# Fitting an antibody to a charged face of an AsnC/Lrp domain

This site mixes acidic and basic side chains across a largely helical surface. A binder has to repay the cost of stripping water from those charges without bringing like charges together. The target is an AsnC/Lrp ligand binding domain-containing transcription regulator from the TACK group, and the binder is an antibody Fv. All structures and binding outcomes here are computed, not measured.

Target sequence: MPEALVAINVNVGKEDEVFNKLLEMPEVKEVFMVYGIYEIIALVEAPTMDQLRETITGKIRKVDGVKMTLTMVIVTRRVKNKG

Starting design: VH: EVQLVQSGAEVKKPGASVKVSCKASGYNITSYGIYWVRQAPGQGLEWIGEIDLDLNYTNFNEKFKSRATLTVDTSTSTAYLELSSLRSEDTAVYYCAREGKESYWGQGTLVTVSS VL: DIQMTQSPSSLSASVGDRVTITCKASQNINQYLAWFQQKPGKAPKGLIYSASSLQSGVPSRFSGSGSGTDFTLTISSLQPEDFATYYCQQYRGITYTFGQGTKVEIK

Structure prediction before any mutation:
């Protein structure tokens, strides 16, 4: 399934509101409040690339308090096991 | 403040091309898609296509796909619509608009196609 | 392509009237619908996004409702500045489409 990390800048004081709104979206698998250039990182997953794009443009970018997004489509993901 | 400022009116002959510019300010042009809409005299709104650099995505109304080109010059924060093989029925006001929850539109560019 | 059909094509109303405009999609568009107002010689102005969310700076007399295929724009008490043409726009699919417009005229 297509996945992306979406880095999100938010308007001052809107961090908790945006974070909680993202958690309500079934396409958003994980949400991180972070330090850095961006305030929030969301892991987004959808059955197709068209649906992934639809989620980003139609939902995430429309959340009140979202200022700017940067989308990083995930090419390869691996989990390190201890064995 | 977010603004979209378009290039001036154009008069073209049938068969020519036109390139309409849309200069964005007040935000990063790579963070939102730009779409184009036209309106013939006395008619409704017709979506032409969109370009979104963040999503690496360009798409068109099938009616325009063979004749329209959308580009963005990030160094000047300017989006462009180029429409080729113009006909009289392409006479319209052409608008650029930013995708997103807030509604931002350019002022419109009249393109007149006449012999 | 998803077709958008507005009703009515035009209407006449008086200041203070409740005005209702409907928009039907040819297939399910969830809540991916916007409403725009356009006055002669001007660019369209967004009123509603996501079917029911009011744009910033838009008066509270405007409201939107619906999901799926049937959508409504309501003006609760028509004001003189509301005489204009109104368009719905779907933005779910890979193409966006507008309804044909509804002209609201003074009676």
């Amino acid at each position: 399934m297509p996945e992306a990390l979406v880095a999100i800048n938010v308007n001052v004081g809107k961090e908790d509101e945006v974070f909680n709104k993202l958690l309500e979206m079934p396409e958003v698998k994980e949400v991180f409040m972070v330090y850095g250039i961006y305030e929030i990182i969301a892991l987004v997953e959808a059955p197709t690339m068209d649906q992934l794009r639809e989620t980003i443009t139609g939902k995430i970018r429309k959340v009140d308090g979202v200022k700017m997004t940067l989308t990083m489509v995930i090419v390869t993901r691996r989990v390190k096991n201890k064995g | 403040e977010v603004q979209l400022v378009q290039s001036g009116a154009e008069v073209k002959k049938p068969g020519a091309s036109v390139k309409v510019s849309c200069k964005a300010s007040g935000y990063n042009i790579t963070s939102y898609g730009i779409y184009w809409v036209r309106q013939a005299p006395g008619q409704g709104l017709e979506w032409i296509g969109e370009i979104d650099l963040d999503l690496n995505y360009t798409n068109f109304n099938e009616k325009f796909k063979s004749r329209a080109t959308l580009t963005v010059d990030t160094s000047t924060s300017t989006a462009y619509l180029e429409l080729s093989s113009l006909r009289s029925e392409d006479t319209a006001v052409y608008y650029c608009a930013r995708e997103g929850k807030e509604s931002y539109w350019g002022q419109g560019t009249l393109v007149t196609v006449s012999s | 392509d998803i077709q958008m059909t507005q009703s009515p094509s035009s209407l006449s109303a008086s200041v203070g009237d409740r005005v209702t405009i409907t928009c039907k999609a040819s297939q399910n568009i969830n809540q991916y619908l916007a409403w725009f107002q356009q006055k002669p010689g001007k660019a369209p102005k967004g009123l509603i996004y996501s079917a029911s969310s009011l744009q910033s700076g838009v008066p509270s007399r405007f409201s939107g409702s619906g999901s799926g295929t049937d959508f409504t724009l309501t003006i609760s008490s028509l004001q003189p500045e509301d005489f204009a043409t109104y368009y719905c726009q779907q933005y779910r699919g890979i193409t966006y489409t507008f309804g044909q417009g509804t002209k609201v005229e003074i009676k």

Numbering is sequential along each chain. H: and L: mark the binder's heavy and light chains, and unprefixed residues belong to the target. The baseline is the best design so far.

## Round 1: L:S50Y/L:Y91K

After L:S50Y/L:Y91K, the binder is predicted to lose affinity relative to the starting design, which stays the baseline. Neither can be placed reliably on the target, so contacts cannot explain the difference.

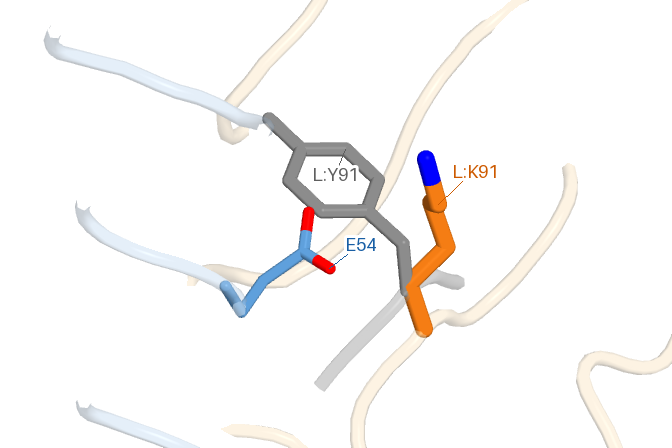
L:Y91K near Glu54, with the old binder laid onto the new pose, the old side chain gray, the new one orange and the target blue. The close-ups each come from a single predicted structure, whose polar contacts are dashed; the text goes by what most predictions agree on, which may be fewer bonds.

## Round 2: H:L55T/H:E99D

H:L55T/H:E99D makes for a far better predicted binder and becomes the baseline. A defined pose emerges. In CDR-H2, H:Thr55 rests against Arg53, Ile56 and Thr71, hydrogen bonding to Thr57 and, through its backbone, to Arg53. In CDR-H3, H:Asp99 forms a salt bridge with Lys62. Either mutation could be responsible.

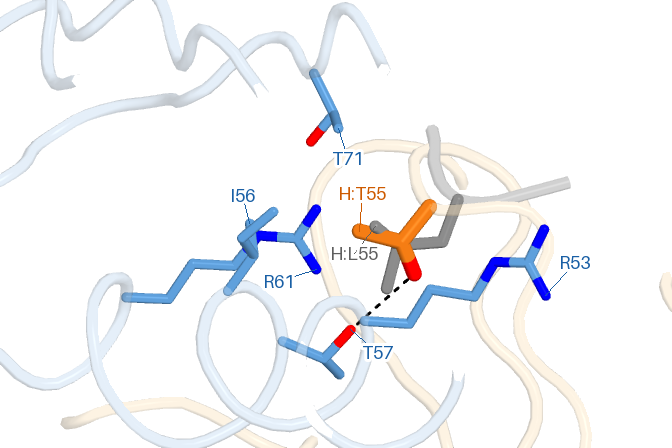
H:L55T among Arg53, Ile56, Thr57 and Thr71.

## Round 3: H:T55Y/L:Y32H

The H:T55Y/L:Y32H variant shows much poorer modelled binding, with no dependable pose. Tyrosine may be too bulky for the niche around H:Thr55. In CDR-L1, histidine may not reproduce L:Tyr32's hydrogen bond to Glu27 and contact with Lys59.

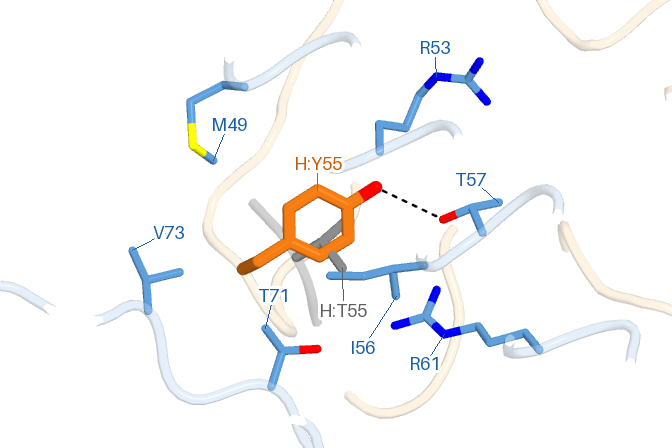
H:T55Y beside Arg53, Ile56, Thr57 and Thr71.

## Round 4: H:Y57R/L:Y32Q

The computed affinity conferred by H:Y57R/L:Y32Q trails the baseline's by far, and the pose becomes uncertain. The H:Tyr57 ring lies across Asp50, Arg53 and Glu54, where an arginine might be repelled by Arg53. Losing L:Tyr32 could matter just as much.

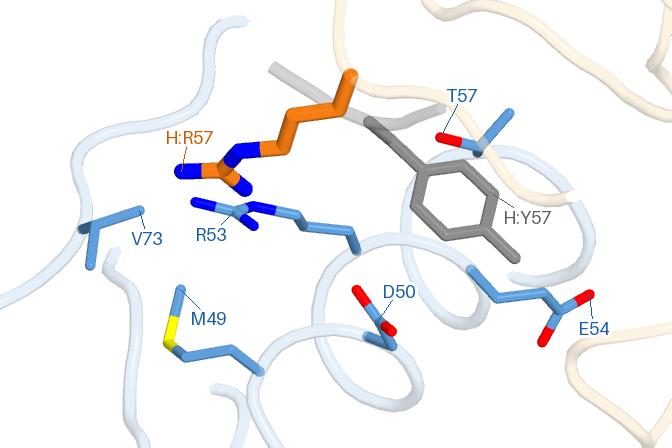
H:Y57R laid onto the earlier pose, near Asp50, Arg53 and Glu54.

## Round 5: H:Y57F/H:K101S

After H:Y57F/H:K101S, predicted affinity is higher, and both mutations carry forward. H:Phe57 keeps the ring contacts, so the hydroxyl looks dispensable. H:Ser101 stays against Lys62 and trades lysine's salt bridge with Asp64 for a main-chain hydrogen bond with Arg61. Meanwhile, H:Glu50 replaces H:Asp52 and H:Thr55 in hydrogen bonding to Thr57, and H:Asp99 loses its salt bridge, so no single contact explains the gain.

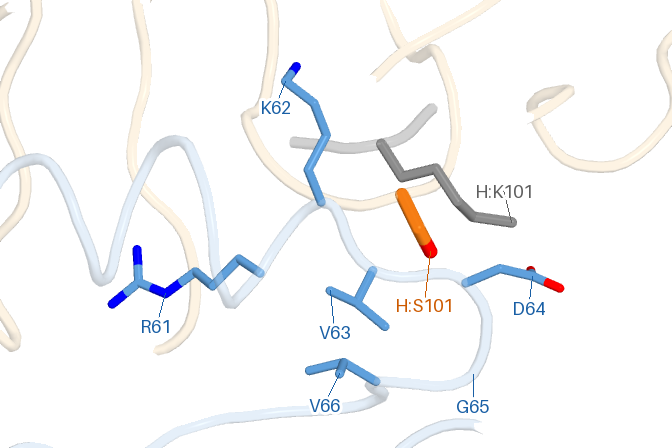
H:K101S beside Arg61, Lys62 and Asp64.

## Round 6: H:G33S/H:D52K

With H:G33S/H:D52K, the binder is expected to suffer a large loss in affinity, and its placement is unresolved. H:Gly33 only grazes Arg61, but H:Asp52 forms a salt bridge with it, which lysine would plausibly turn into repulsion.

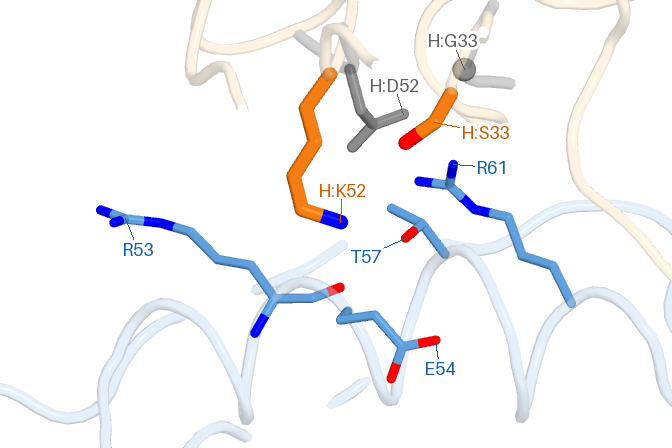
H:G33S/H:D52K laid onto the earlier pose, near Thr57 and Arg61.

## Round 7: L:R92Y/L:Y96L

Against the target, L:R92Y/L:Y96L makes for a far worse predicted binder. In CDR-L3, L:Tyr92 retains the backbone hydrogen bond to Lys59, whereas L:Leu96 loses tyrosine's hydrogen bond to Glu54 and scarcely reaches it. H:Glu50 also releases Thr57. The loss at Glu54 seems the likelier cause.

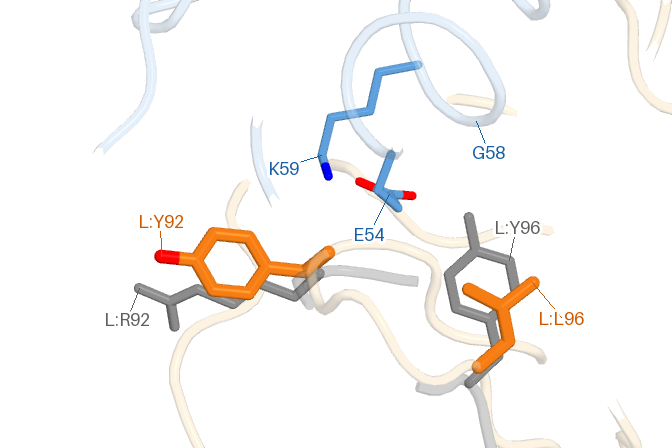
L:R92Y/L:Y96L with Glu54, Gly58 and Lys59.

## Round 8: H:D54W/H:F57R

The H:D54W/H:F57R variant shows far poorer computed binding and no settled pose. H:Asp54 pairs with Arg61 and hydrogen bonds to Thr71's side chain and backbone, a role tryptophan is unlikely to fill. The ring over Asp50, Arg53 and Glu54 goes too.

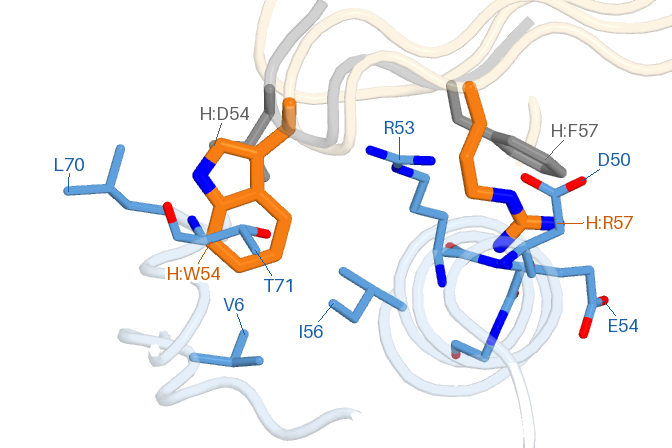
H:D54W/H:F57R laid onto the earlier pose, near Asp50, Arg53, Leu70 and Thr71.

## Round 9: H:S31D/L:Y32R

The affinity predicted for H:S31D/L:Y32R falls far short of the baseline's, without a reliable pose. Aspartate would put a charge where H:Ser31 touches Met68, and arginine one where L:Tyr32 meets Lys59. Either could be costly.

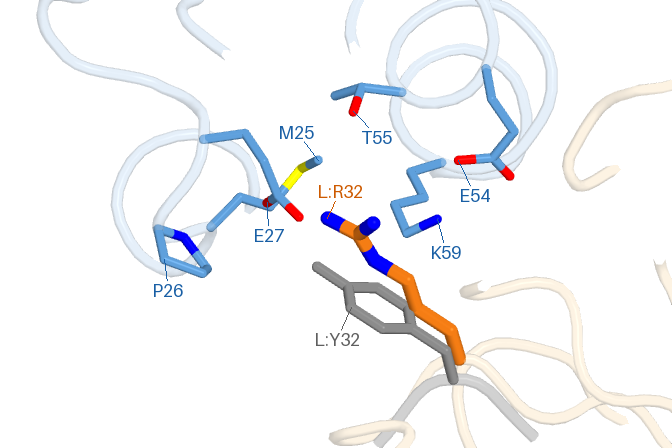
L:Y32R laid onto the earlier pose, near Met25, Glu27 and Lys59.

## Round 10: H:Y32F/H:D54R

After H:Y32F/H:D54R, modelled affinity is much lower. H:Phe32 lacks the hydroxyl that bonds to Lys67's backbone. H:Arg54 finds the backbone of Thr69 but sets a positive charge beside Arg61, formerly a salt-bridge partner. H:Glu50 also ends up near Glu54, so repulsion probably contributes.

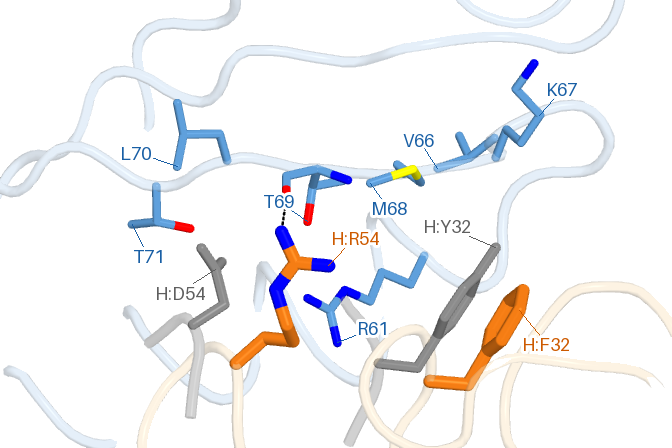
H:Y32F/H:D54R with Arg61, Lys67, Thr69 and Thr71.

## Round 11: H:G33S/L:Y32L

With H:G33S/L:Y32L, the binder shows a steep predicted loss in affinity, and the pose is undefined. Leucine cannot make L:Tyr32's hydrogen bond to Glu27, although the serine near Arg61 may share the blame.

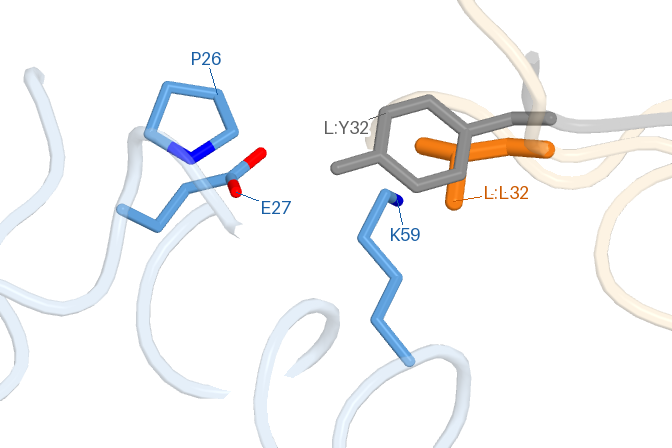
L:Y32L laid onto the earlier pose, near Pro26, Glu27 and Lys59.

## Round 12: L:Q31M/L:I94L

L:Q31M/L:I94L makes for a better predicted binder and becomes the baseline. Neither L:Gln31 nor L:Met31 touches the target consistently here, and L:Leu94 covers Asp50, Gln51 and Glu54 just as isoleucine does. H:Thr55 slips off Thr57. These contacts do not explain the gain.

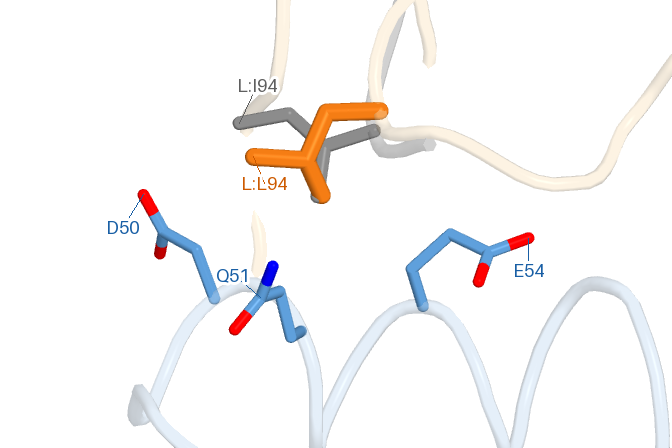
L:I94L beside Asp50, Gln51 and Glu54.

## Round 13: H:Y32L/L:L94Y

The H:Y32L/L:L94Y variant shows much poorer predicted binding. H:Leu32 touches Arg61 and Met68 but forfeits the hydrogen bond to Lys67. L:Tyr94 adds one to Gln51's backbone, apparently too little compensation when H:Asn56, H:Ser101 and L:Tyr91 also lose contacts.

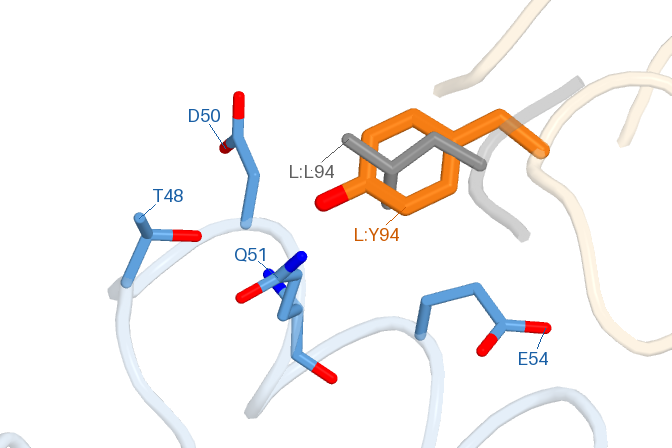
L:L94Y with Thr48, Asp50, Gln51 and Glu54.

## Round 14: H:G33K/L:Y49N

The computed affinity conferred by H:G33K/L:Y49N exceeds the baseline's, and both mutations are kept. Where glycine offers almost nothing, H:Lys33 reaches from CDR-H1 to pair with Glu54 and hydrogen bond to Thr57, replacing H:Glu50 there. Framework residue L:Asn49 keeps Lys62 but gives up Val63 and Asp64, while H:Asp99 regains its bridge to Lys62. The new charge pairs may outweigh both H:Glu50's closeness to Glu54 and H:Asp54's lost hydrogen bonds to Thr71.

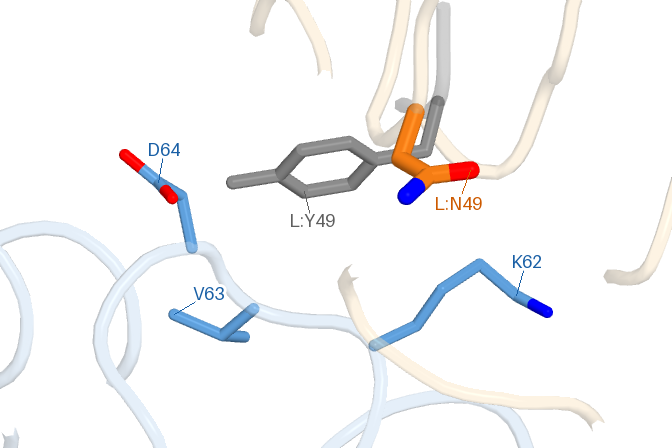
L:Y49N beside Lys62, Val63 and Asp64.

## Round 15: H:D99E/L:L94Y

After H:D99E/L:L94Y, predicted affinity is far lower. Locally little seems amiss: H:Glu99 still pairs with Lys62, and L:Tyr94 again bonds to Gln51's backbone. However, H:Asp52 and H:Asp54 lose their salt bridges to Arg61, suggesting that the larger side chains shift the fit.

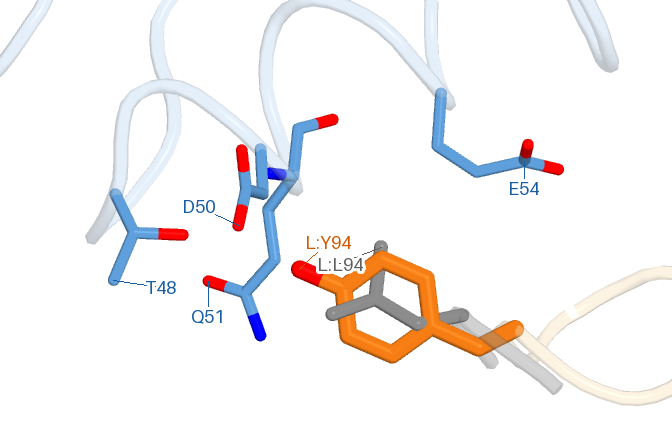
L:L94Y near Asp50, Gln51 and Glu54.

## Round 16: H:D52Y/L:L94S

After H:D52Y/L:L94S, a large loss in affinity is expected, so the baseline stands. H:Tyr52 gains a hydrogen bond to Glu54 but surrenders the Arg61 salt bridge, which H:Asp54 also loses. L:Ser94 seems too short to keep leucine's contacts, and the hydrogen bonds from H:Tyr32 to Lys67 and H:Lys33 to Thr57 disappear.

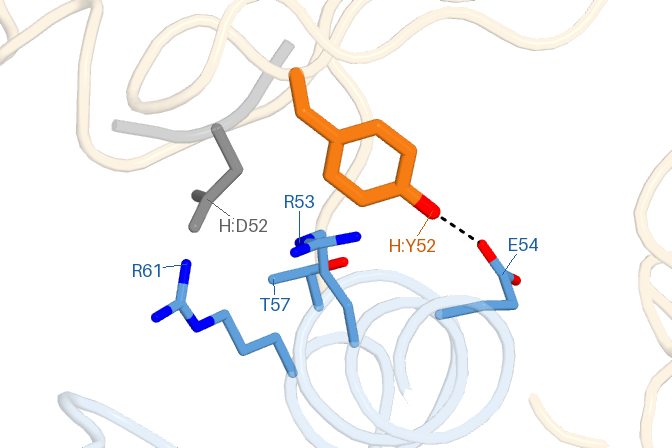
H:D52Y among Arg53, Glu54, Thr57 and Arg61.

## The resulting design

The best design comes from round 14 and carries H:G33K/H:L55T/H:Y57F/H:E99D/H:K101S and L:Q31M/L:Y49N/L:I94L. It is predicted to bind far better than the start, through a confidently modelled interface.

Final sequence: VH: EVQLVQSGAEVKKPGASVKVSCKASGYNITSYKIYWVRQAPGQGLEWIGEIDLDTNFTNFNEKFKSRATLTVDTSTSTAYLELSSLRSEDTAVYYCARDGSESYWGQGTLVTVSS VL: DIQMTQSPSSLSASVGDRVTITCKASQNINMYLAWFQQKPGKAPKGLINSASSLQSGVPSRFSGSGSGTDFTLTISSLQPEDFATYYCQQYRGLTYTFGQGTKVEIK

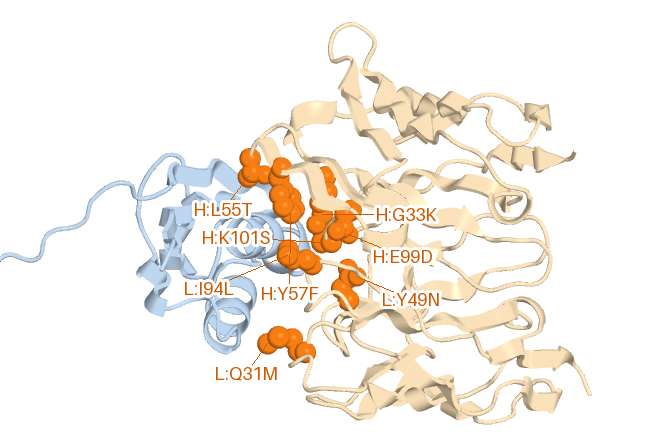
The whole complex, with the target pale blue, the binder pale orange and side chains that differ from the start as orange spheres.

## What this target wants

The predictions favor matched charges along the target helix: H:Asp52 and H:Asp54 for Arg61, H:Asp99 for Lys62, and H:Lys33 for Glu54. Around these they favor a compact H:Thr55 and H:Ser101, an aromatic H:Phe57, and a medium aliphatic L:Leu94. Tyrosine suits the places where its hydroxyl has a partner: H:Tyr32 with Lys67's backbone, L:Tyr32 with Glu27, and L:Tyr96 with Glu54.

They disfavor positive charge facing Arg61, replacing those tyrosines, arginine in place of H:Phe57, and extra bulk at H:Thr55 or L:Leu94. Because the mutations come in pairs, each preference is an inference. Across the modelled variants, a new local hydrogen bond is a poor trade when established contacts elsewhere come apart.